A nanobody against a DUF309 protein, edit by edit

Our target was a DUF309 domain-containing protein from Nitrososphaerota incertae sedis, or possibly one domain of it. The site lay across helices, where aromatic and aliphatic side chains mixed with charged ones.

The target sequence was: MIHLINSGYIPSDAKILLQQADQLTVDMDVIVRDMRVSTKYLEFDVSVKKEDLDLVVQKFKSIGSLYDARHLIEEHIEKEKALENAKKYFNDERYWECHEVLESVWKKTHEGEKDLVQGIILVAAALVHYQKYENDICISILNRSMEKFTRASGLYHGIDVDKFRKSVMNMISSKRIELIKI

The starting nanobody, 124 residues long, was: QVQLQESGGGLVQAGGSLRLSCATSTHISALDAIAWFRQAPGKEREFVAVLRLLSGSTDYANSVKNRFTISRDNAKNTVYLQMNSLKPEDTAVYYCAAATNFGDYLRPSDYDNWGQGTQVTVSS

Modelled complex:
């Protein structure tokens, strides 16, 4: 995963930025699987050998300044820590990582909380599509998430569920995606 | 409702290869997972492979691991199953399935949309 500092790109630039990243690495054994645009970062999901990561980072300097580059390693973490990390990722507009950490622990959640966790996962997935300028898919997934919030209320690991549901509902009704904190 | 259509089945000699296709009526990125299952005569449907569409992660049945590869083409709304080193025991009807419900995606009950199937026959 490569994060570049975003100097003014918007989600509608995601397709062009992906094409630029592909072209910059055309002479390498590299696959640029995806890219996502947040207000803070340009996020590139790259398949590359560990020894070649620094060269890819060098080629990407024409797009933006490096924030972070790392190989993703699956961590086996407890549910409480995973939920804490998910909140941090979500609030940092790192929705793909939020999605992955929650999905990795979903099986460990109680039956009574599984729907709520799935609802949060769906919102993160929808916002990933927003970062790729896939707004119709984003709204479709947000609509699916609303079913998951019908039986939950109050605080869930510090997340205000009622406020979160209302924010999602407002995004659906307005068809505008707004940054929210959980 | 998602409509799924499999293609690419047929008759092949043992050791041969086939590529199955699953075309979807909706954008595949809006789905949670797409999988391949297979059913031999007199047997239950068994898991073959799954692609989790947001993460890109995959799982395979032990019997097909390192021989079969699941992949996608978003522009064509299509998921593929590349089948190499085919064996007579791979003979079955192959089904594409799509999930819009959460699960581990390894069981037929995790899937709410199914294709009609394509026959694969591997002769010795």
């Amino acid at each position: 995963m490569i994060h570049l500092i975003n100097s003014g790109y918007i989600p509608s630039d995601a397709k062009i930025l992906l094409q630029q990243a592909d072209q910059l690495t055309v002479d390498m054994d590299v696959i640029v699987r995806d890219m996502r645009v947040s207000t803070k970062y340009l996020e590139f999901d790259v398949s590359v050998k560990k020894e070649d990561l620094d060269l890819v980072v060098q080629k990407f300097k024409s797009i933006g300044s490096l924030y972070d580059a790392r190989h993703l390693i699956e961590e086996h973490i407890e549910k409480e820590k995973a939920l804490e990390n998910a909140k941090k990722y979500f609030n940092d507009e790192r929705y793909w990582e939020c999605h992955e950490v929650l999905e990795s622990v979903w099986k460990k959640t109680h039956e009574g909380e599984k729907d709520l966790v799935q609802g949060i996962i769906l919102v993160a997935a929808a916002l990933v599509h927003y970062q790729k300028y896939e707004n119709d898919i984003c709204i479709s997934i947000l609509n699916r998430s609303m079913e998951k919030f019908t039986r939950a209320s109050g605080l869930y690991h510090g997340i205000d569920v009622d406020k979160f549901r209302k924010s999602v509902m407002n995004m659906i009704s307005s068809k505008r995606i707004e940054l929210i904190k959980i | 409702q998602v409509q799924l259509q499999e293609s690419g089945g047929g008759l092949v000699q043992a050791g041969g290869s086939l590529r199955l296709s699953c075309a979807t009526s909706t954008h595949i990125s809006a789905l949670d997972a797409i999988a391949w299952f297979r059913q031999a005569p007199g047997k239950e449907r068994e898991f073959v492979a799954v692609l989790r569409l947001l993460s890109g992660s995959t799982d395979y049945a032990n019997s097909v691991k390192n021989r079969f590869t699941i992949s996608r083409d978003n522009a064509k709304n299509t998921v593929y199953l590349q089948m190499n080193s085919l064996k007579p025991e791979d003979t079955a009807v192959y089904y594409c399935a799509a999930a819009t419900n959460f699960g581990d995606y390894l069981r037929p009950s995790d899937y709410d949309n199914w294709g009609q199937g394509t026959q694969v026959t591997v002769s010795s």

All structures and changes in binding were computed, not measured. Numbering ran sequentially along each chain, without an antibody scheme.

At the start, the binder's CDR1 lay against target His129, Ile137 and Arg144. In CDR2, Leu54 met target Trp96, His99, Ala125 and Val128, while CDR3 reached target Trp106, Lys107, Gln118, Ile121 and Arg144. Each candidate was made from the best design so far, which we'll call the reference, and compared with it.

When A30Y was introduced into CDR1, binding was predicted to improve. Ala30 had offered a backbone hydrogen bond to target Arg144. Tyrosine kept it and also settled against target Ile137 and Ser140, presumably covering surface that a methyl group could not reach. This candidate became the reference.

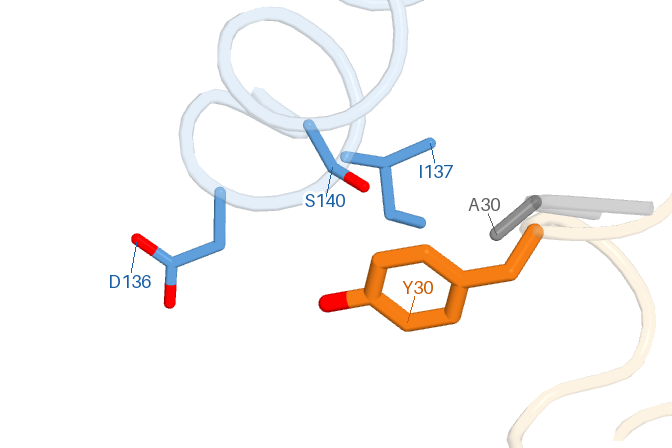
A30Y beside target Asp136, Ile137 and Ser140, with the old side chain gray, the new one orange and target residues blue. In every panel, a dashed line is a polar contact in that particular model; the text follows the consensus of the predictions, so the two can differ.

For the S55H candidate, binding probably deteriorated a great deal. Ser55, in CDR2, had only grazed target Asp45, Trp96 and Glu100. With histidine, the binder could not be placed reliably. The ring may have been too bulky, but there were no trustworthy contacts to confirm that. Serine stayed.

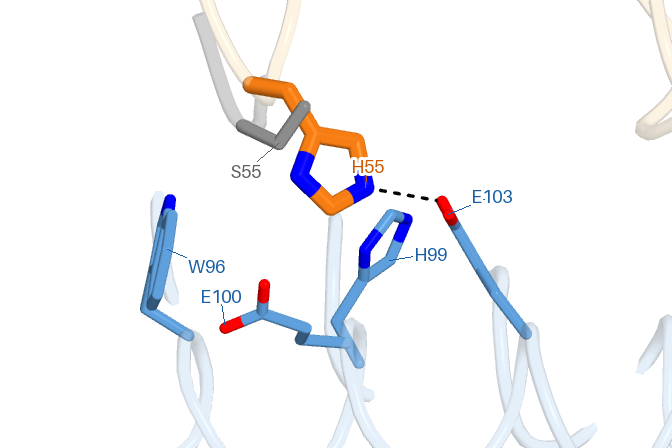
S55H with target Trp96, His99, Glu100 and Glu103.

The S55G candidate was one to drop, with weaker predicted binding. Glycine still skimmed target Trp96, now along with Arg33, Asp34 and Arg36. Next door, binder Leu54 exchanged its backbone hydrogen bond to Trp96 for packing. Glycine frees the backbone, so serine may have been helping the loop hold its shape.

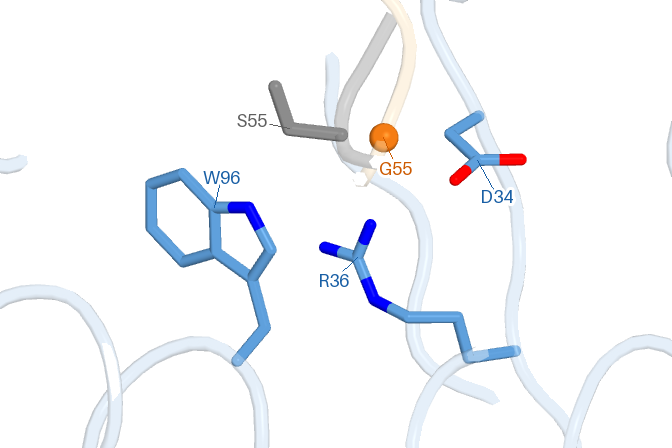
S55G with target Asp34, Arg36 and Trp96, the old binder laid onto the new pose.

Against the target, the T100Y candidate was predicted to perform better than the reference. In CDR3, Thr100's backbone hydrogen bond to target Arg144 gave way to tyrosine packing, and an aromatic ring plausibly suited arginine's flat, charged end. Binder Phe102 traded packing for a backbone hydrogen bond to target Gln118. Binder Asp32 lost its salt bridge to Arg144 and ended up near the like-charged target Glu103. Despite that apparent cost, the edit was carried forward.

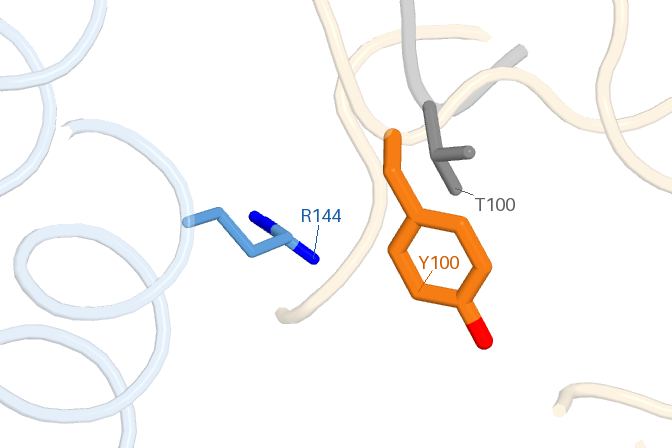
T100Y with target Arg144.

As a variant of the reference, G103A was a weaker binder in the prediction. Both glycine and alanine merely brushed target Trp106. Binder Asp32 was relieved of its closeness to target Glu103, but binder Asp104 lost a salt bridge to target Lys107. Perhaps even a methyl group disturbed CDR3, and glycine was retained.

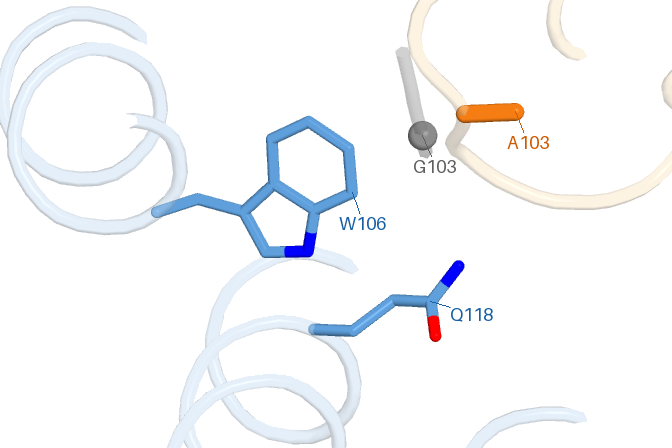
G103A with target Trp106 and Gln118.

There was reason to expect that F102V made binding stronger. Phenylalanine had rested against target Glu103, Trp106 and Ile121, with a backbone hydrogen bond to Gln118. Valine preserved all of this and added packing against Gln118, while binder Tyr105 gained a hydrogen bond to target Glu103. The compact side chain seemingly let CDR3 seat better, and this became the reference.

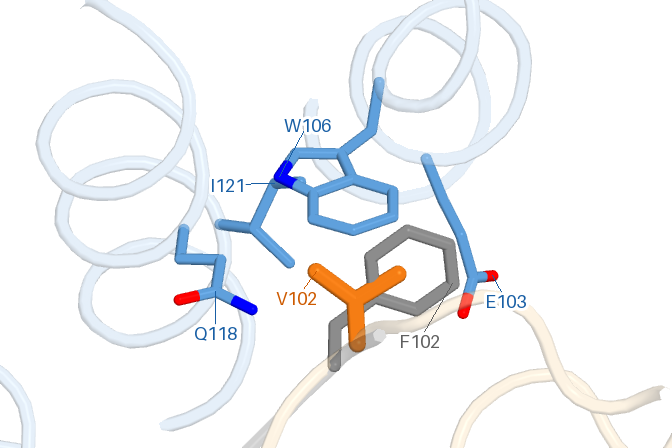
F102V with target Glu103, Trp106, Gln118 and Ile121.

When G103K went into the binder, predicted binding weakened sharply. Where glycine had hardly met target Trp106, lysine lay against Trp106 and Gln118 and formed a salt bridge with Asp115, though close to the target's positive Lys148. Meanwhile, binder Val102 lost its packing against target Glu103 and Trp106 and its hydrogen bond to Gln118. Those losses likely outweighed the new contacts, and the edit was discarded.

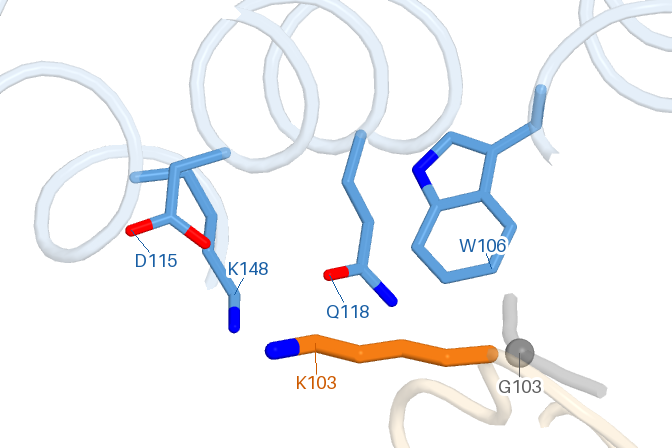
G103K with target Trp106, Asp115, Gln118 and Lys148.

For the Y105D candidate, computed binding deteriorated severely. Tyr105, in CDR3, had hydrogen-bonded to target Glu103, whereas aspartate found no lasting partner. A short carboxylate cannot replace tyrosine's hydroxyl as a donor, and the glutamate may also have repelled it. Tyrosine stayed.

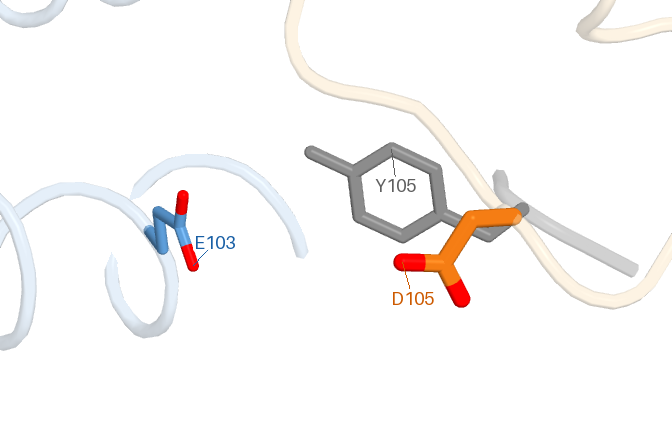
Y105D with target Glu103.

The Y30I candidate brought no predicted gain and no loss. Isoleucine kept the contacts with target Ile137 and Arg144 but gave up Ser140. Binder His27, Ser29 and Asn101 picked up contacts with target Ile137, His129 and Gln118, respectively, while binder Val102 let go of target Ile121, and Asp104 of target Lys107. These shifts may have cancelled out, and the reference kept Tyr30.

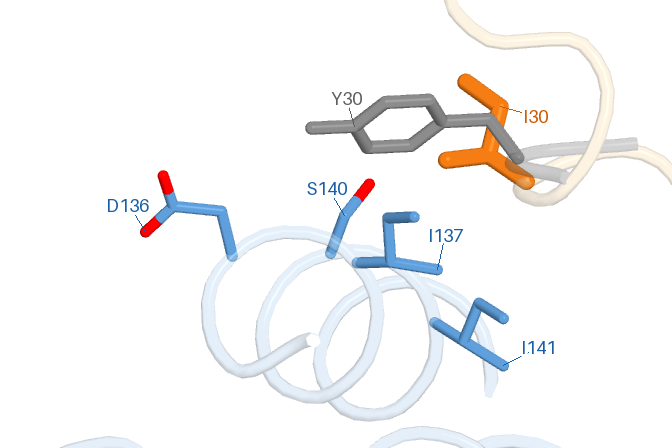
Y30I with target Asp136, Ile137, Ser140 and Ile141.

Against the target, the S57G candidate was modelled as performing on par with the reference. Neither serine nor glycine made persistent contact from this CDR2 position, so there was apparently little at stake. The edit was not taken up.

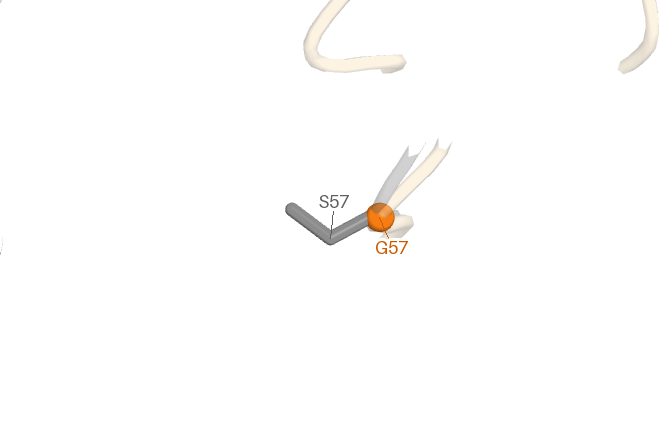
S57G, with no target residue close enough to be drawn.

As a variant of the reference, Y30S was expected to be a weaker binder. Serine retained the backbone hydrogen bond to target Arg144 but not the packing against Ile137 and Ser140. Binder Asp104 also lost its salt bridge, although Ser29 and Asn101 gained contacts. Isoleucine had caused similar shifts without a penalty, which suggested that covering target Ile137 mattered. The reference stood.

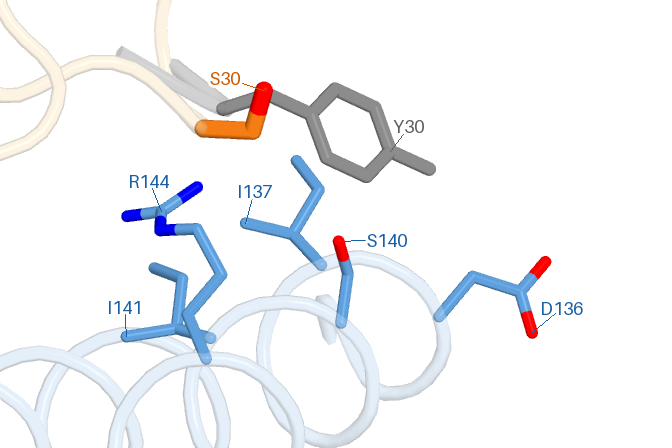
Y30S with target Asp136, Ile137, Ser140, Ile141 and Arg144.

There was reason to expect that D104N made binding neither stronger nor weaker. Aspartate's packing and salt bridge with target Lys107 gave way to a faint touch on Trp106, and binder Tyr105 lost its hydrogen bond. New packing, by binder Tyr30 on target Asp136 and binder Asn101 on target Gln118, may have compensated. The salt bridge thus looked dispensable, though Asp104 remained.

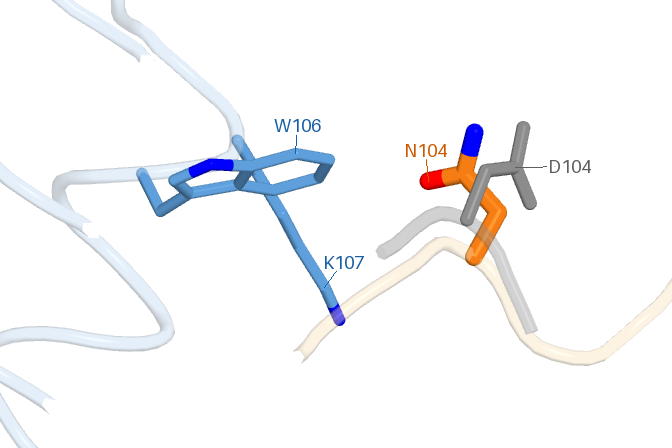
D104N with target Trp106 and Lys107.

When Y30I/R52K/N101S/S109E was introduced, binding was predicted to improve. Ile30 held on to target Ile137 but lost tyrosine's contacts with Ser140 and Arg144. Lys52, like the arginine before it, only grazed target Glu103. Ser101 nestled against target Gln118 and Leu122, which asparagine had scarcely reached, and binder position 109 had no stable contact before or after.

Elsewhere, binder Ser29 gained packing against target Ile137, and Leu54 swapped its hydrogen bond to target Trp96 for packing. The closer fit at binder position 101 was a tempting explanation, but only Y30I had been tried alone, with no net effect, so no single edit could take the credit. All four entered the reference.

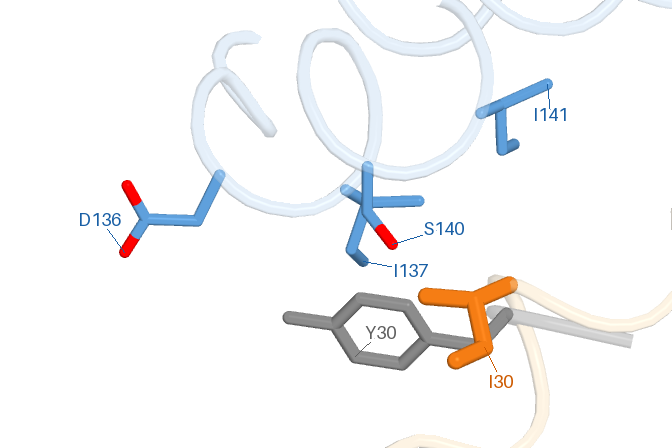
Y30I with target Asp136, Ile137, Ser140 and Ile141.

For the V102L candidate, modelled binding fell steeply. Leucine touched the same target residues as valine, namely Glu103, Trp106, Gln118 and Ile121, but lost the backbone hydrogen bond to Gln118. Binder Leu54 and Ser101 lost packing against target Trp96 and Leu122, respectively, although Ile30 and Tyr100 gained backbone hydrogen bonds to target Arg144. Since the larger phenylalanine had kept the Gln118 bond, shape probably mattered beyond size alone. Valine stayed.

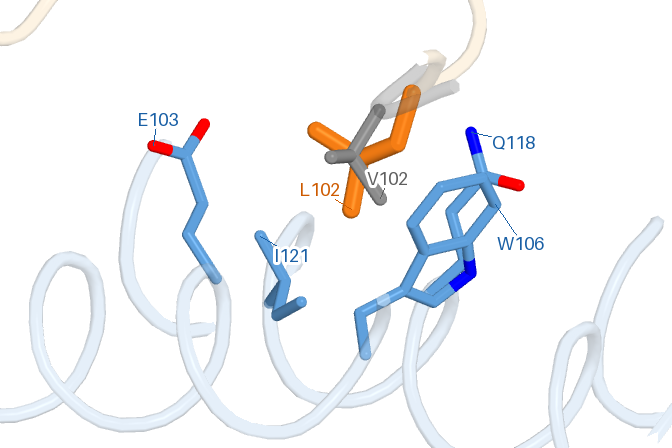
V102L with target Glu103, Trp106, Gln118 and Ile121.

The G103Y candidate was one to discard, predicted to bind far worse. In place of glycine's light touch on target Trp106, tyrosine leaned on Trp106, Lys107 and Lys114 and hydrogen-bonded to the target backbone at Lys107 and Thr109. Yet binder Val102 lost the same contacts as with G103K. Again, a large side chain seemed to win its own contacts at its neighbour's expense.

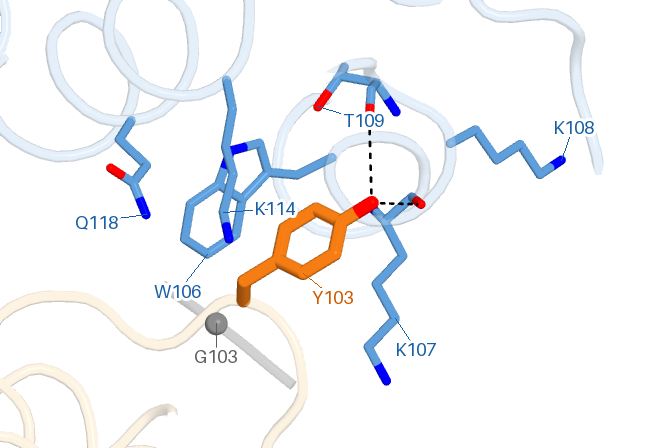
G103Y with target Trp106, Lys107, Lys108, Thr109, Lys114 and Gln118.

Against the target, the S55Y candidate performed far worse than the reference in the prediction. Serine had sat lightly by target Trp96 and Glu100, and with tyrosine no dependable binding arrangement emerged. That echoed histidine and suggested too little room for a ring, though contacts could not establish it. The edit was dropped.

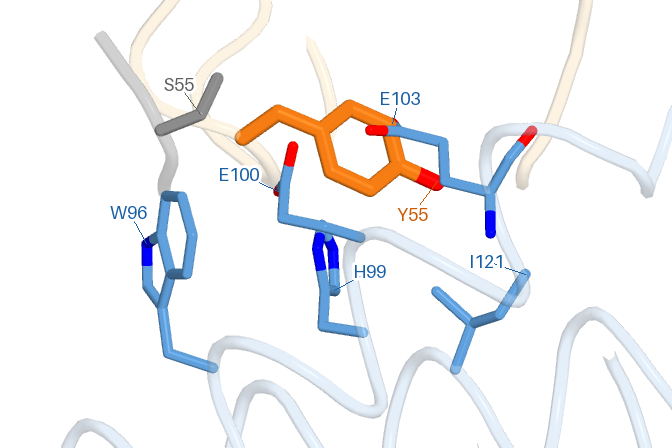
S55Y laid onto the earlier design's pose, with target Trp96, His99, Glu100, Glu103 and Ile121.

As a variant of the reference, S101T was computed to be an equally effective binder. Threonine kept serine's packing against target Leu122 and exchanged Gln118 for Lys148. It looked like an even trade between small polar side chains, and Ser101 remained.

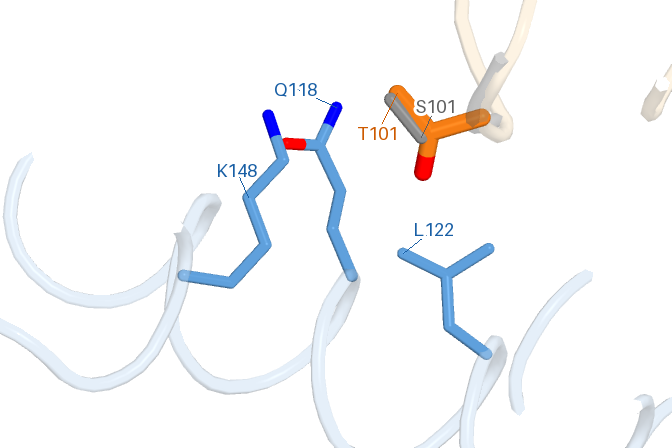
S101T with target Gln118, Leu122 and Lys148.

There was reason to expect that D32T made binding much weaker. Asp32, in CDR1, had sat near the negative charge of target Glu103. Threonine removed that apparent repulsion but made only glancing contact with Glu103 and Leu122, and binder Ser101 lost its packing against Leu122. The contacts did not fully explain so large a decline. Aspartate may have helped organise the loops, and it was retained.

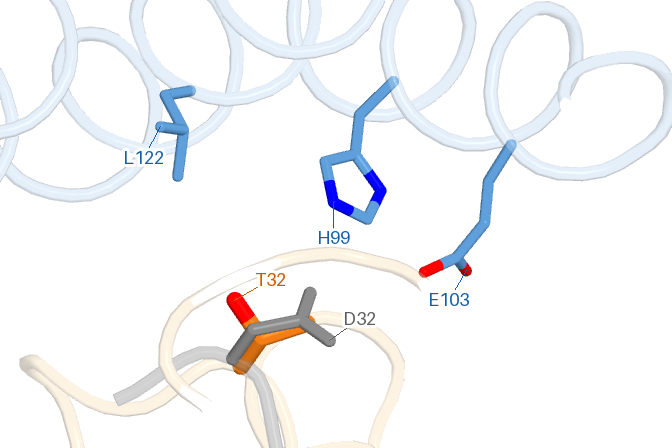
D32T with target His99, Glu103 and Leu122.

The best design overall, then, carried A30I/R52K/T100Y/N101S/F102V/S109E relative to the start. It was predicted to bind far better than the starting nanobody, with a confidently modelled interface.

Its sequence was: QVQLQESGGGLVQAGGSLRLSCATSTHISILDAIAWFRQAPGKEREFVAVLKLLSGSTDYANSVKNRFTISRDNAKNTVYLQMNSLKPEDTAVYYCAAAYSVGDYLRPEDYDNWGQGTQVTVSS

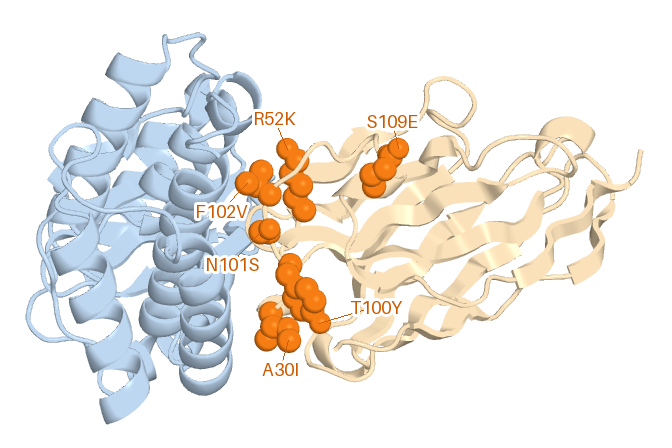
The whole final complex, with the target pale blue, the binder pale orange and side chains that differ from the start as orange spheres.

So what did this target want from a binder? In CDR3, the predictions favored an aromatic Tyr100 against target Arg144 and a compact, branched Val102 among target Glu103, Trp106, Gln118 and Ile121, with its backbone hydrogen bond intact. Between them, either serine or threonine served against target Leu122. They also favored glycine at binder position 103, and Tyr105 as a hydrogen-bond donor to target Glu103.

In CDR1, they favored enough nonpolar surface at position 30 to cover target Ile137, whether from tyrosine or isoleucine, with binder His27 and Ser29 alongside. In CDR2, Leu54 lay against target Trp96, His99, Ala125, Val128 and His129, though no edit tested it. Individual edits at binder positions 57 and 104 made little predicted difference.

The predictions argued against rings or glycine at binder position 55, serine at 30, threonine at 32, leucine at 102, aspartate at 105 and every side chain tried at 103. Neither adding contacts nor removing an awkward-looking charge was enough to improve predicted binding, and it paid to check what each edit did to the residues around it.